A glutamate on an exposed helix sits amid the acidic patch that this nanobody covered, with leucines lying to one side. The target was a Campylobacterota protein containing a hemerythrin-like metal-binding domain, and the sequence may represent just one domain of it.

Target: MEFYMIELNTIPLVPIDSMNETHLEEVEIINTLLTQLQAKADFVVISKTFEELLEHMQEHFATEEKMMQDAHYPSFRMHKADHDKVLNETRYAEMEWRNRKEIDALKAYFEEEILTWLDQHIKAMDTPMADFLGTKHARYGL

Starting nanobody: QVQLVESGGGLVQAGGSLRLSCAASGSTFGARSRGWYRQAPGKQRELVAAILRTGNAYYADSVKGRFTLSRDNAKNTVYLQMNSLKPEDTAVYYCNVRKKQRYWGQGTQVTVSS

Backbone model:
């Protein structure tokens, strides 16, 4: 049975390419994690990649939130709330992983929840944000 | 710390080719991505191509099929082979190494005349 991996060129693009590169990096960490889960890698290996993902997500969201704050983006609160929600859910999933060590459950979580969230978030939240920043702060080259 | 030096830019006729090089000094171990951005006069810096840690490559739609990104780990260098060049490819090309921080080269000018 083939496992799910995201092709890099299918990731929705926004008008700020540093955001696009960050999204590519994050998908590559997710794909690495999915590969490790499919291969039934050791608990320590999977857990290290999961920690790397959480760190990347935190940095990703913090960078976007700073960009929105600096630009006085009107929908900042709604965008940040979506970041906070998924980060909290992912931290809960990491706790469940460490407690239960259930490879198939973690794999399904990423395939069914996180990848879907990322696609929808880029389209619905990041695209309007990047459009706003492009019209107000063209020299904001993040 | 990582220092990046681009080379290989220049003036070329439309339809021609150039190969850009980006040599890194310092450790690029664990880099999240390495690649190239470009900036034309009056435009935003845009991502052209990136190679991720796993070796997967991304290409902007405007360059797919014409540009090829590769790396030589022994020389700690990434290359951008640019074929079928068009006047709209005219820009300063910057190499980029993405660790936790972003490291940039000084830029190399590519000018494509018709």
């Amino acid at each position: 049975m083939e496992f799910y991996m995201i092709e890099l060129n299918t990731i929705p693009l926004v008008p700020i390419d540093s955001m696009n590169e960050t999204h590519l990096e994050e998908v590559e960490i997710i794909n690495t994690l999915l590969t490790q889960l499919q291969a039934k890698a050791d608990f320590v290996v999977i857990s290290k990649t999961f920690e790397e993902l959480l760190e990347h997500m935190q940095e990703h969201f913090a960078t976007e939130e700073k960009m929105m704050q600096d630009a006085h983006y009107p929908s900042f609160r709604m965008h940040k709330a979506d970041h906070d929600k998924v980060l909290n859910e992912t931290r809960y999933a990491e706790m469940e992983w460490r407690n239960r060590k259930e490879i198939d459950a973690l794999k399904a979580y990423f395939e069914e929840e996180i990848l879907t969230w990322l696609d929808q978030h880029i389209k619905a939240m990041d695209t309007p944000m990047a459009d706003f920043l492009g019209t107000k702060h063209a020299r904001y080259g993040l | 710390q990582v220092q990046l030096v681009e080379s290989g830019g220049g003036l070329v006729q439309a339809g021609g080719s150039l190969r850009l090089s980006c040599a890194a000094s310092g450790s690029t171990f664990g880099a999240r991505s390495r690649g190239w951005y470009r900036q034309a006069p009056g435009k935003q810096r845009e991502l052209v191509a990136a190679i991720l840690r796993t070796g997967n490559a991304y290409y902007a739609d405007s360059v797919k099929g014409r540009f090829t990104l590769s790396r030589d780990n022994a020389k700690n260098t990434v290359y951008l082979q640019m074929n079928s060049l068009k006047p709209e490819d005219t820009a300063v090309y910057y190499c980029n190494v993405r660790k936790k921080q972003r490291y940039w080269g000084q830029g190399t000018q590519v000018t494509v005349s018709s």

That glutamate, the target's Glu21, began with hydrogen bonds to the binder's Ser33, Tyr37 and Asn96 and a salt bridge to its Arg102. The binder's CDR2 loop lay against the target's Leu8, Leu24 and Glu28. Numbering runs sequentially along each chain and follows no antibody scheme.

All structures and binding changes here were computed by a model, and none was measured. Each design added mutations to the incumbent, the best binder up to that point.

## Design 1

Mutant R32Y+N56S+Y58W was predicted to bind better than the starting nanobody. In CDR2, Tyr58 had rested on the target's Asn9 and Leu24, whereas tryptophan covered Leu8, Leu13 and Leu24, a greasy surface that plausibly suited the larger ring.

The other mutations gave up contacts. Ser56 lacked Asn56's hydrogen bond to the target's Glu28, and Tyr32 in CDR1 made no lasting contact where arginine had paired with Glu59. The binder's Arg98 took over that salt bridge, while its Ser33 switched from Glu21 to Glu25. No mutation could be credited alone, and all three were carried forward.

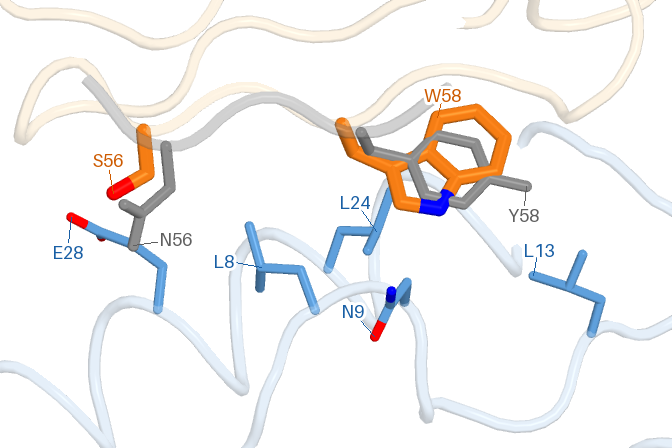
Y58W and N56S near the target's Leu8, Leu13, Leu24 and Glu28, with old side chains gray, new ones orange and target residues blue. In every panel, a dashed line is a polar contact in that particular model; a bond that most other predictions lack is treated as absent in the text.

## Design 2

From what the model said, S33R+S56F+R102K likely diminished binding by a wide margin. In CDR3, Arg102 had bridged the target's Glu21 and Glu25 and hydrogen-bonded to Thr22, but lysine hardly reached Glu21. Arg33 paired with both glutamates and Phe56 leaned on Leu8, yet the pose shifted and the binder's framework lost contacts with the target's Asp17. Positive charge alone was apparently not enough, and the incumbent stayed.

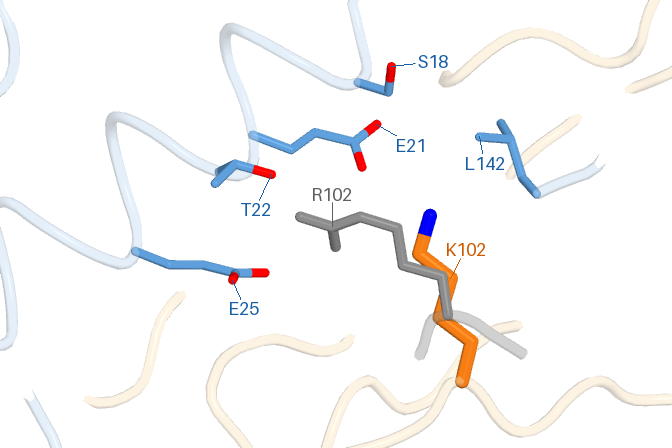
R102K beside the target's Glu21, Thr22 and Glu25.

## Design 3

The S33N+L52I+N96S mutations severely compromised predicted affinity and were dropped. Ser33 and Asn96 had hydrogen-bonded to the target's Glu25 and Glu21, respectively, while Leu52 nestled against Leu8, Leu24 and Glu28. These conservative swaps changed side-chain length or branching, which can matter in a close fit, but the model found no reliable pose to show what had given way.

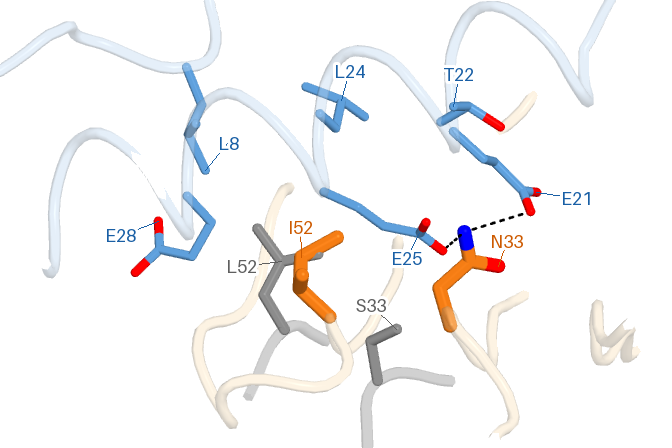
L52I and S33N with the target's Leu8, Glu21, Leu24, Glu25 and Glu28.

## Design 4

With R53K+A57I, modelled binding weakened. In CDR2, Lys53 kept arginine's salt bridge to the target's Glu52 and added a backbone hydrogen bond to Glu28. Ile57 only grazed Leu8, as alanine had. These contacts did not explain the decline, and the incumbent stood.

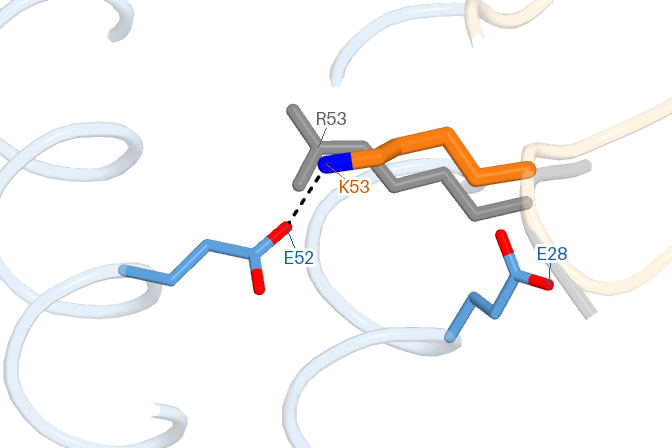
R53K next to the target's Glu28 and Glu52.

## Design 5

Set against the incumbent, S33T+L52V+R53Y came out far worse in the prediction and was discarded. Its placement on the target was uncertain, so any reason is an inference. Valine is shorter than the leucine that had reached the target's Leu8 and Leu24, tyrosine cannot form a salt bridge with Glu52, and threonine adds a methyl group where serine had bonded to Glu25.

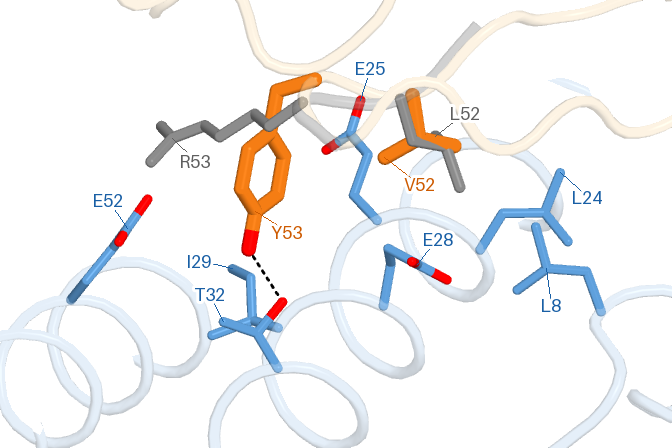
L52V and R53Y among the target's Leu8, Leu24, Glu28 and Glu52.

## Design 6

One would expect the S33L+N96A variant to bind more weakly than the incumbent. Leu33 lay against the target's Glu21 and Glu25 but could not supply serine's hydrogen bond, and Ala96 in CDR3 lost asparagine's bond to Glu21. Covering carboxylates while removing their polar partners is usually costly, and a new salt bridge from the binder's Arg98 to Glu21 apparently did not compensate. Neither mutation was kept.

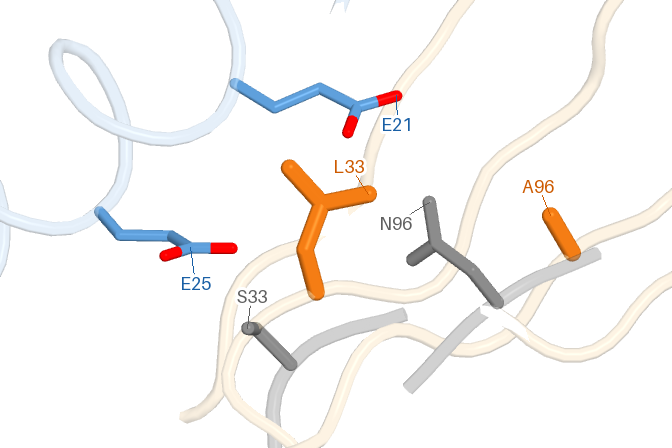
S33L and N96A facing the target's Glu21 and Glu25.

## Design 7

Mutant S33W+G35R+L52M showed greatly diminished binding in the model, with no dependable pose. In CDR1, Ser33 had bonded to the target's Glu25 and the Gly35 backbone to Glu21, so bulky replacements may have crowded this close approach. Methionine also changed the shape that Leu52 had presented to the target's leucines. The incumbent remained.

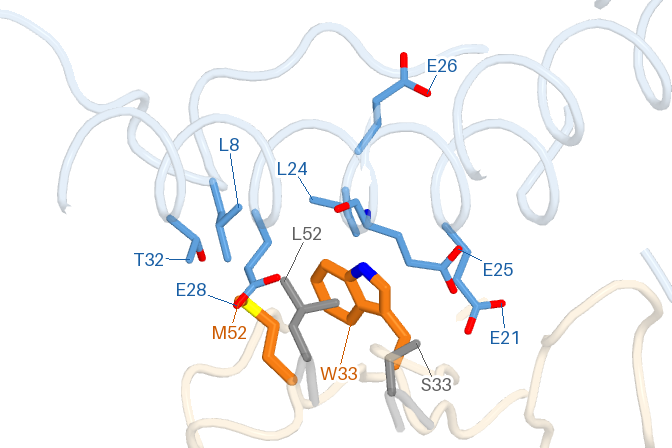
L52M and S33W, laid onto the incumbent's pose, near the target's Leu8, Glu21, Leu24 and Glu25.

## Design 8

According to the model, R34K+K100N+R102L likely weakened binding a great deal, and it was set aside. No convincing complex emerged. Arg34 and Lys100 had merely brushed the target's Glu21 and Glu59, respectively, which made the loss of Arg102 the chief suspect, since leucine can form neither its salt bridges nor its hydrogen bond.

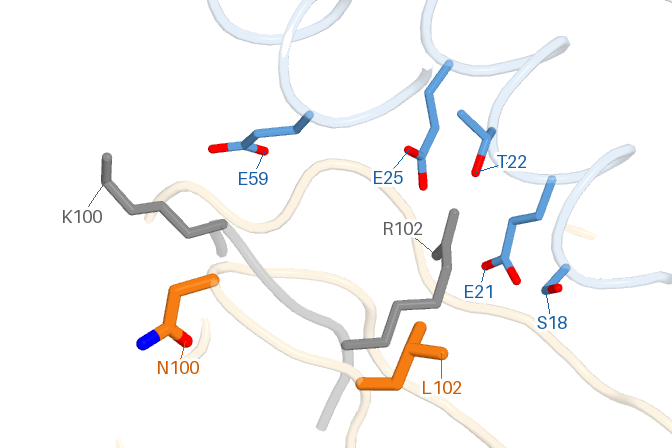
R102L and K100N near the target's Glu21, Thr22, Glu25 and Glu59.

## Design 9

The R34S+K100R+R102A mutations cut predicted affinity sharply. Arg100 gained a salt bridge to the target's Glu59, but Ser34 and Ala102 made no stable contact. Although the binder's Arg98 reached over to Glu21, its Tyr37 and Leu47 lost their hydrogen bonds to Asp17. New ion pairs seemed a poor substitute for the old network, and the incumbent was retained.

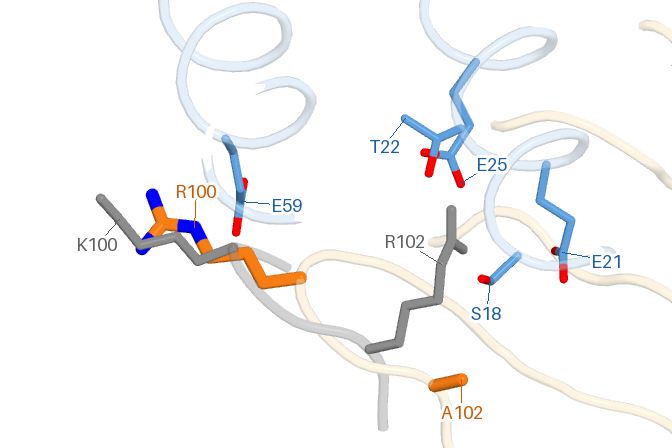
R102A and K100R with the target's Glu21, Thr22, Glu25 and Glu59.

## Design 10

With F29P+A57I+R102P, computed binding fell steeply and the pose became unreliable. Phe29 had made no regular contact, and Ala57 had only skimmed the target's Leu8. Proline at 102 removed a charged partner of the target's Glu21 and Glu25, and either proline could have distorted its loop. None of these mutations was kept.

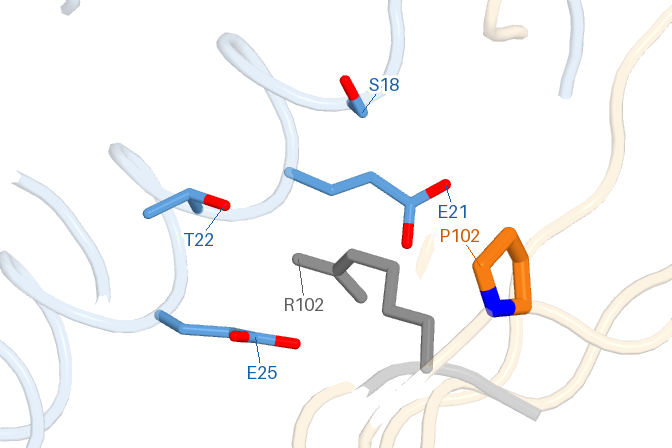
R102P by the target's Ser18, Glu21, Thr22 and Glu25.

## Design 11

Compared with the incumbent, R53K+K99D+Q101E was predicted to bind better, and it took over. Lys53 preserved the salt bridge to the target's Glu52, while CDR3 positions 99 and 101 had no persistent contact before or after. Elsewhere, the binder's Tyr32 settled onto the target's Glu25, Ile29 and His56, and its Arg98 let go of Thr22 and Glu59.

The direct contacts did not account for the gain. Since R53K also appeared in the weaker Design 4, the acidic pair may have helped indirectly, perhaps by altering how the loops sat.

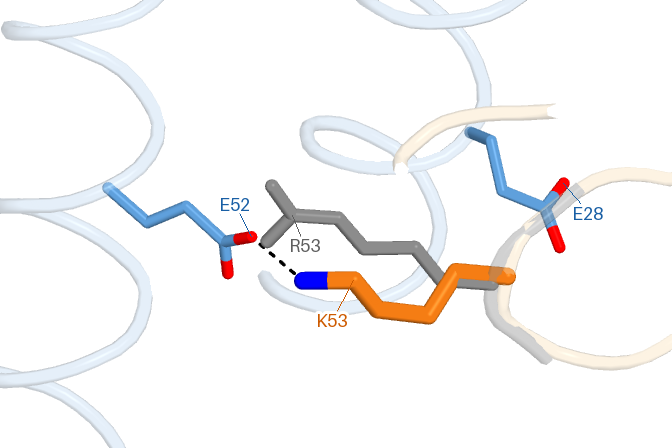
R53K alongside the target's Glu28 and Glu52.

## Design 12

One would expect the S56T+A57T+R102V variant to bind far more weakly than the new incumbent. Thr56 kept the hydrogen bond that Ser56 now made to the target's Glu28, and Thr57, like alanine, scarcely met Leu8. The clearest loss was Arg102's salt bridge to Glu21, even though the binder's Arg98 again stepped in. Its Leu52 also slipped off Leu8. The design was dropped.

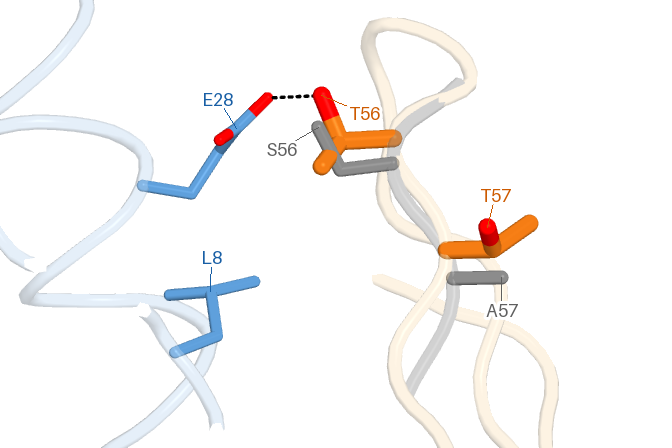
S56T and A57T near the target's Leu8 and Glu28.

## Design 13

Mutant Y32F+R102I had much lower predicted affinity and no trustworthy pose, leaving the incumbent in place. Phenylalanine retained the ring that had lain on the target's Glu25, Ile29, Glu52 and His56, shedding only a hydroxyl. Isoleucine removed the charge that had paired with Glu21, the likelier cause given the earlier designs lacking Arg102.

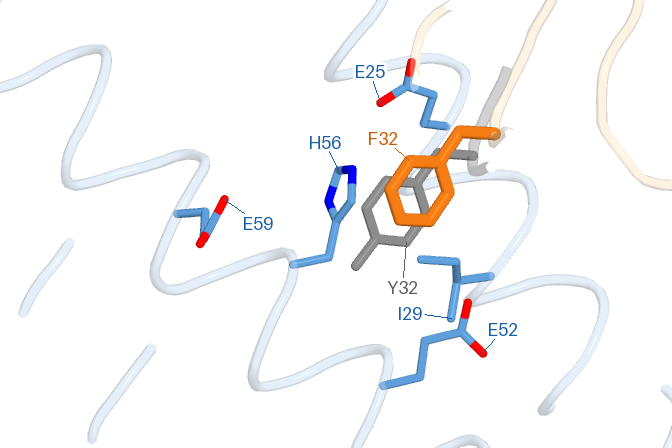
Y32F amid the target's Glu25, Ile29, Glu52 and His56.

## Design 14

By the model's account, S33N+S56A+R98H likely reduced binding drastically, and it too lacked a firm pose. Ser33 had hydrogen-bonded to the target's Glu21 and Glu25, Ser56 to Glu28, and Arg98 had formed a salt bridge with Glu25. Asparagine is bulkier than serine, alanine has no hydroxyl, and histidine is shorter than arginine and mostly neutral, so each could have contributed. All were discarded.

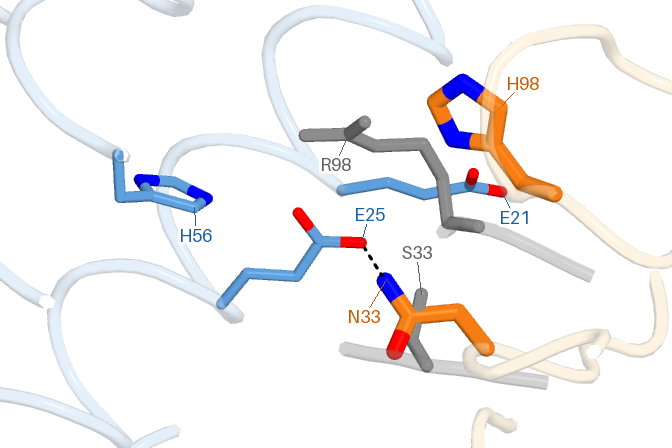
R98H and S33N beside the target's Glu21, Glu25 and His56.

## Design 15

The F29S+T54H mutations boosted predicted affinity and were kept. Thr54 had touched and hydrogen-bonded to the target's Glu28. Histidine held Glu28 through its backbone, extended onto Thr32 and hydrogen-bonded to Glu52. The binder's Lys53 and Gly55 added backbone bonds to Glu28, although its Ser33 lost the bond to Glu25. Position 29 made no steady contact either way, so the longer polar reach of His54 was the likelier explanation, though it was not tried alone.

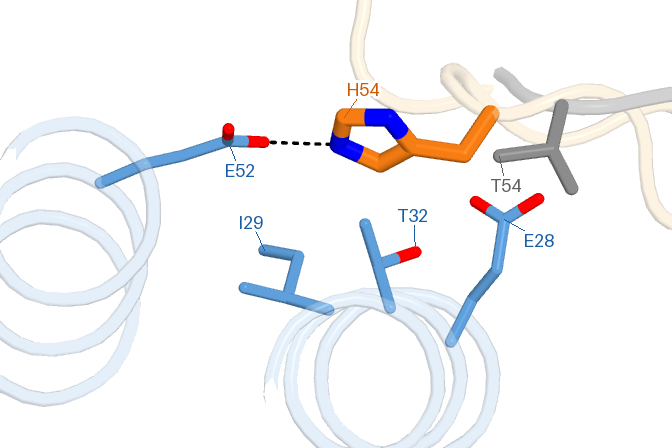
T54H with the target's Glu28, Ile29, Thr32 and Glu52.

## The final design

Design 15 was the best overall, with a confidently modelled interface and far better predicted binding than the start. It carried F29S+R32Y+R53K+T54H+N56S+Y58W+K99D+Q101E.

Final nanobody: QVQLVESGGGLVQAGGSLRLSCAASGSTSGAYSRGWYRQAPGKQRELVAAILKHGSAWYADSVKGRFTLSRDNAKNTVYLQMNSLKPEDTAVYYCNVRDKERYWGQGTQVTVSS

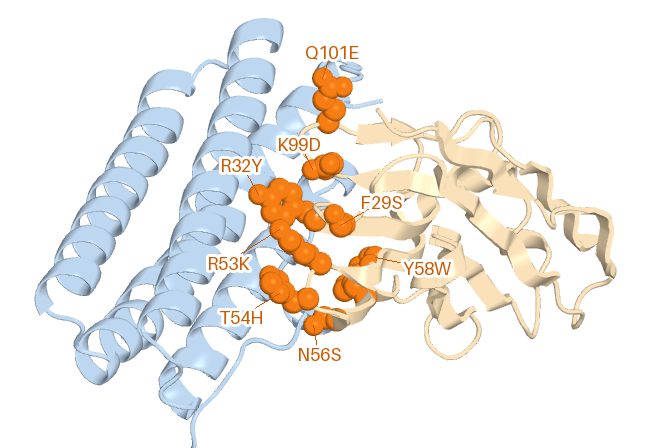
The final complex, with the target pale blue, the binder pale orange and side chains that differ from the start as orange spheres.

## What this target wants

The predictions favored well-placed polar partners for the target's glutamates. Glu21 was held by the binder's Ser33, Tyr37, Asn96 and Arg102, while Arg98 bridged Glu25 and Glu59. In CDR2, a positive residue at 53 and histidine at 54 met the target's Glu52, and Ser56 and the loop backbone surrounded Glu28. Hydrophobic side chains had their place too, with Leu52 and Trp58 on the target's leucines and Tyr32 against Ile29 and His56.

The predictions argued most strongly against replacing Arg102, even with lysine, or enlarging Ser33. Designs that altered Leu52, Ala57, Asn96 or Arg98 also fell behind, though every mutation came with others, so individual blame remains uncertain. Acidic residues were tolerated at 99 and 101, which had no steady contact with the target. For this acidic surface, the model appeared to care more about where a charge sat than about how much positive charge the binder carried.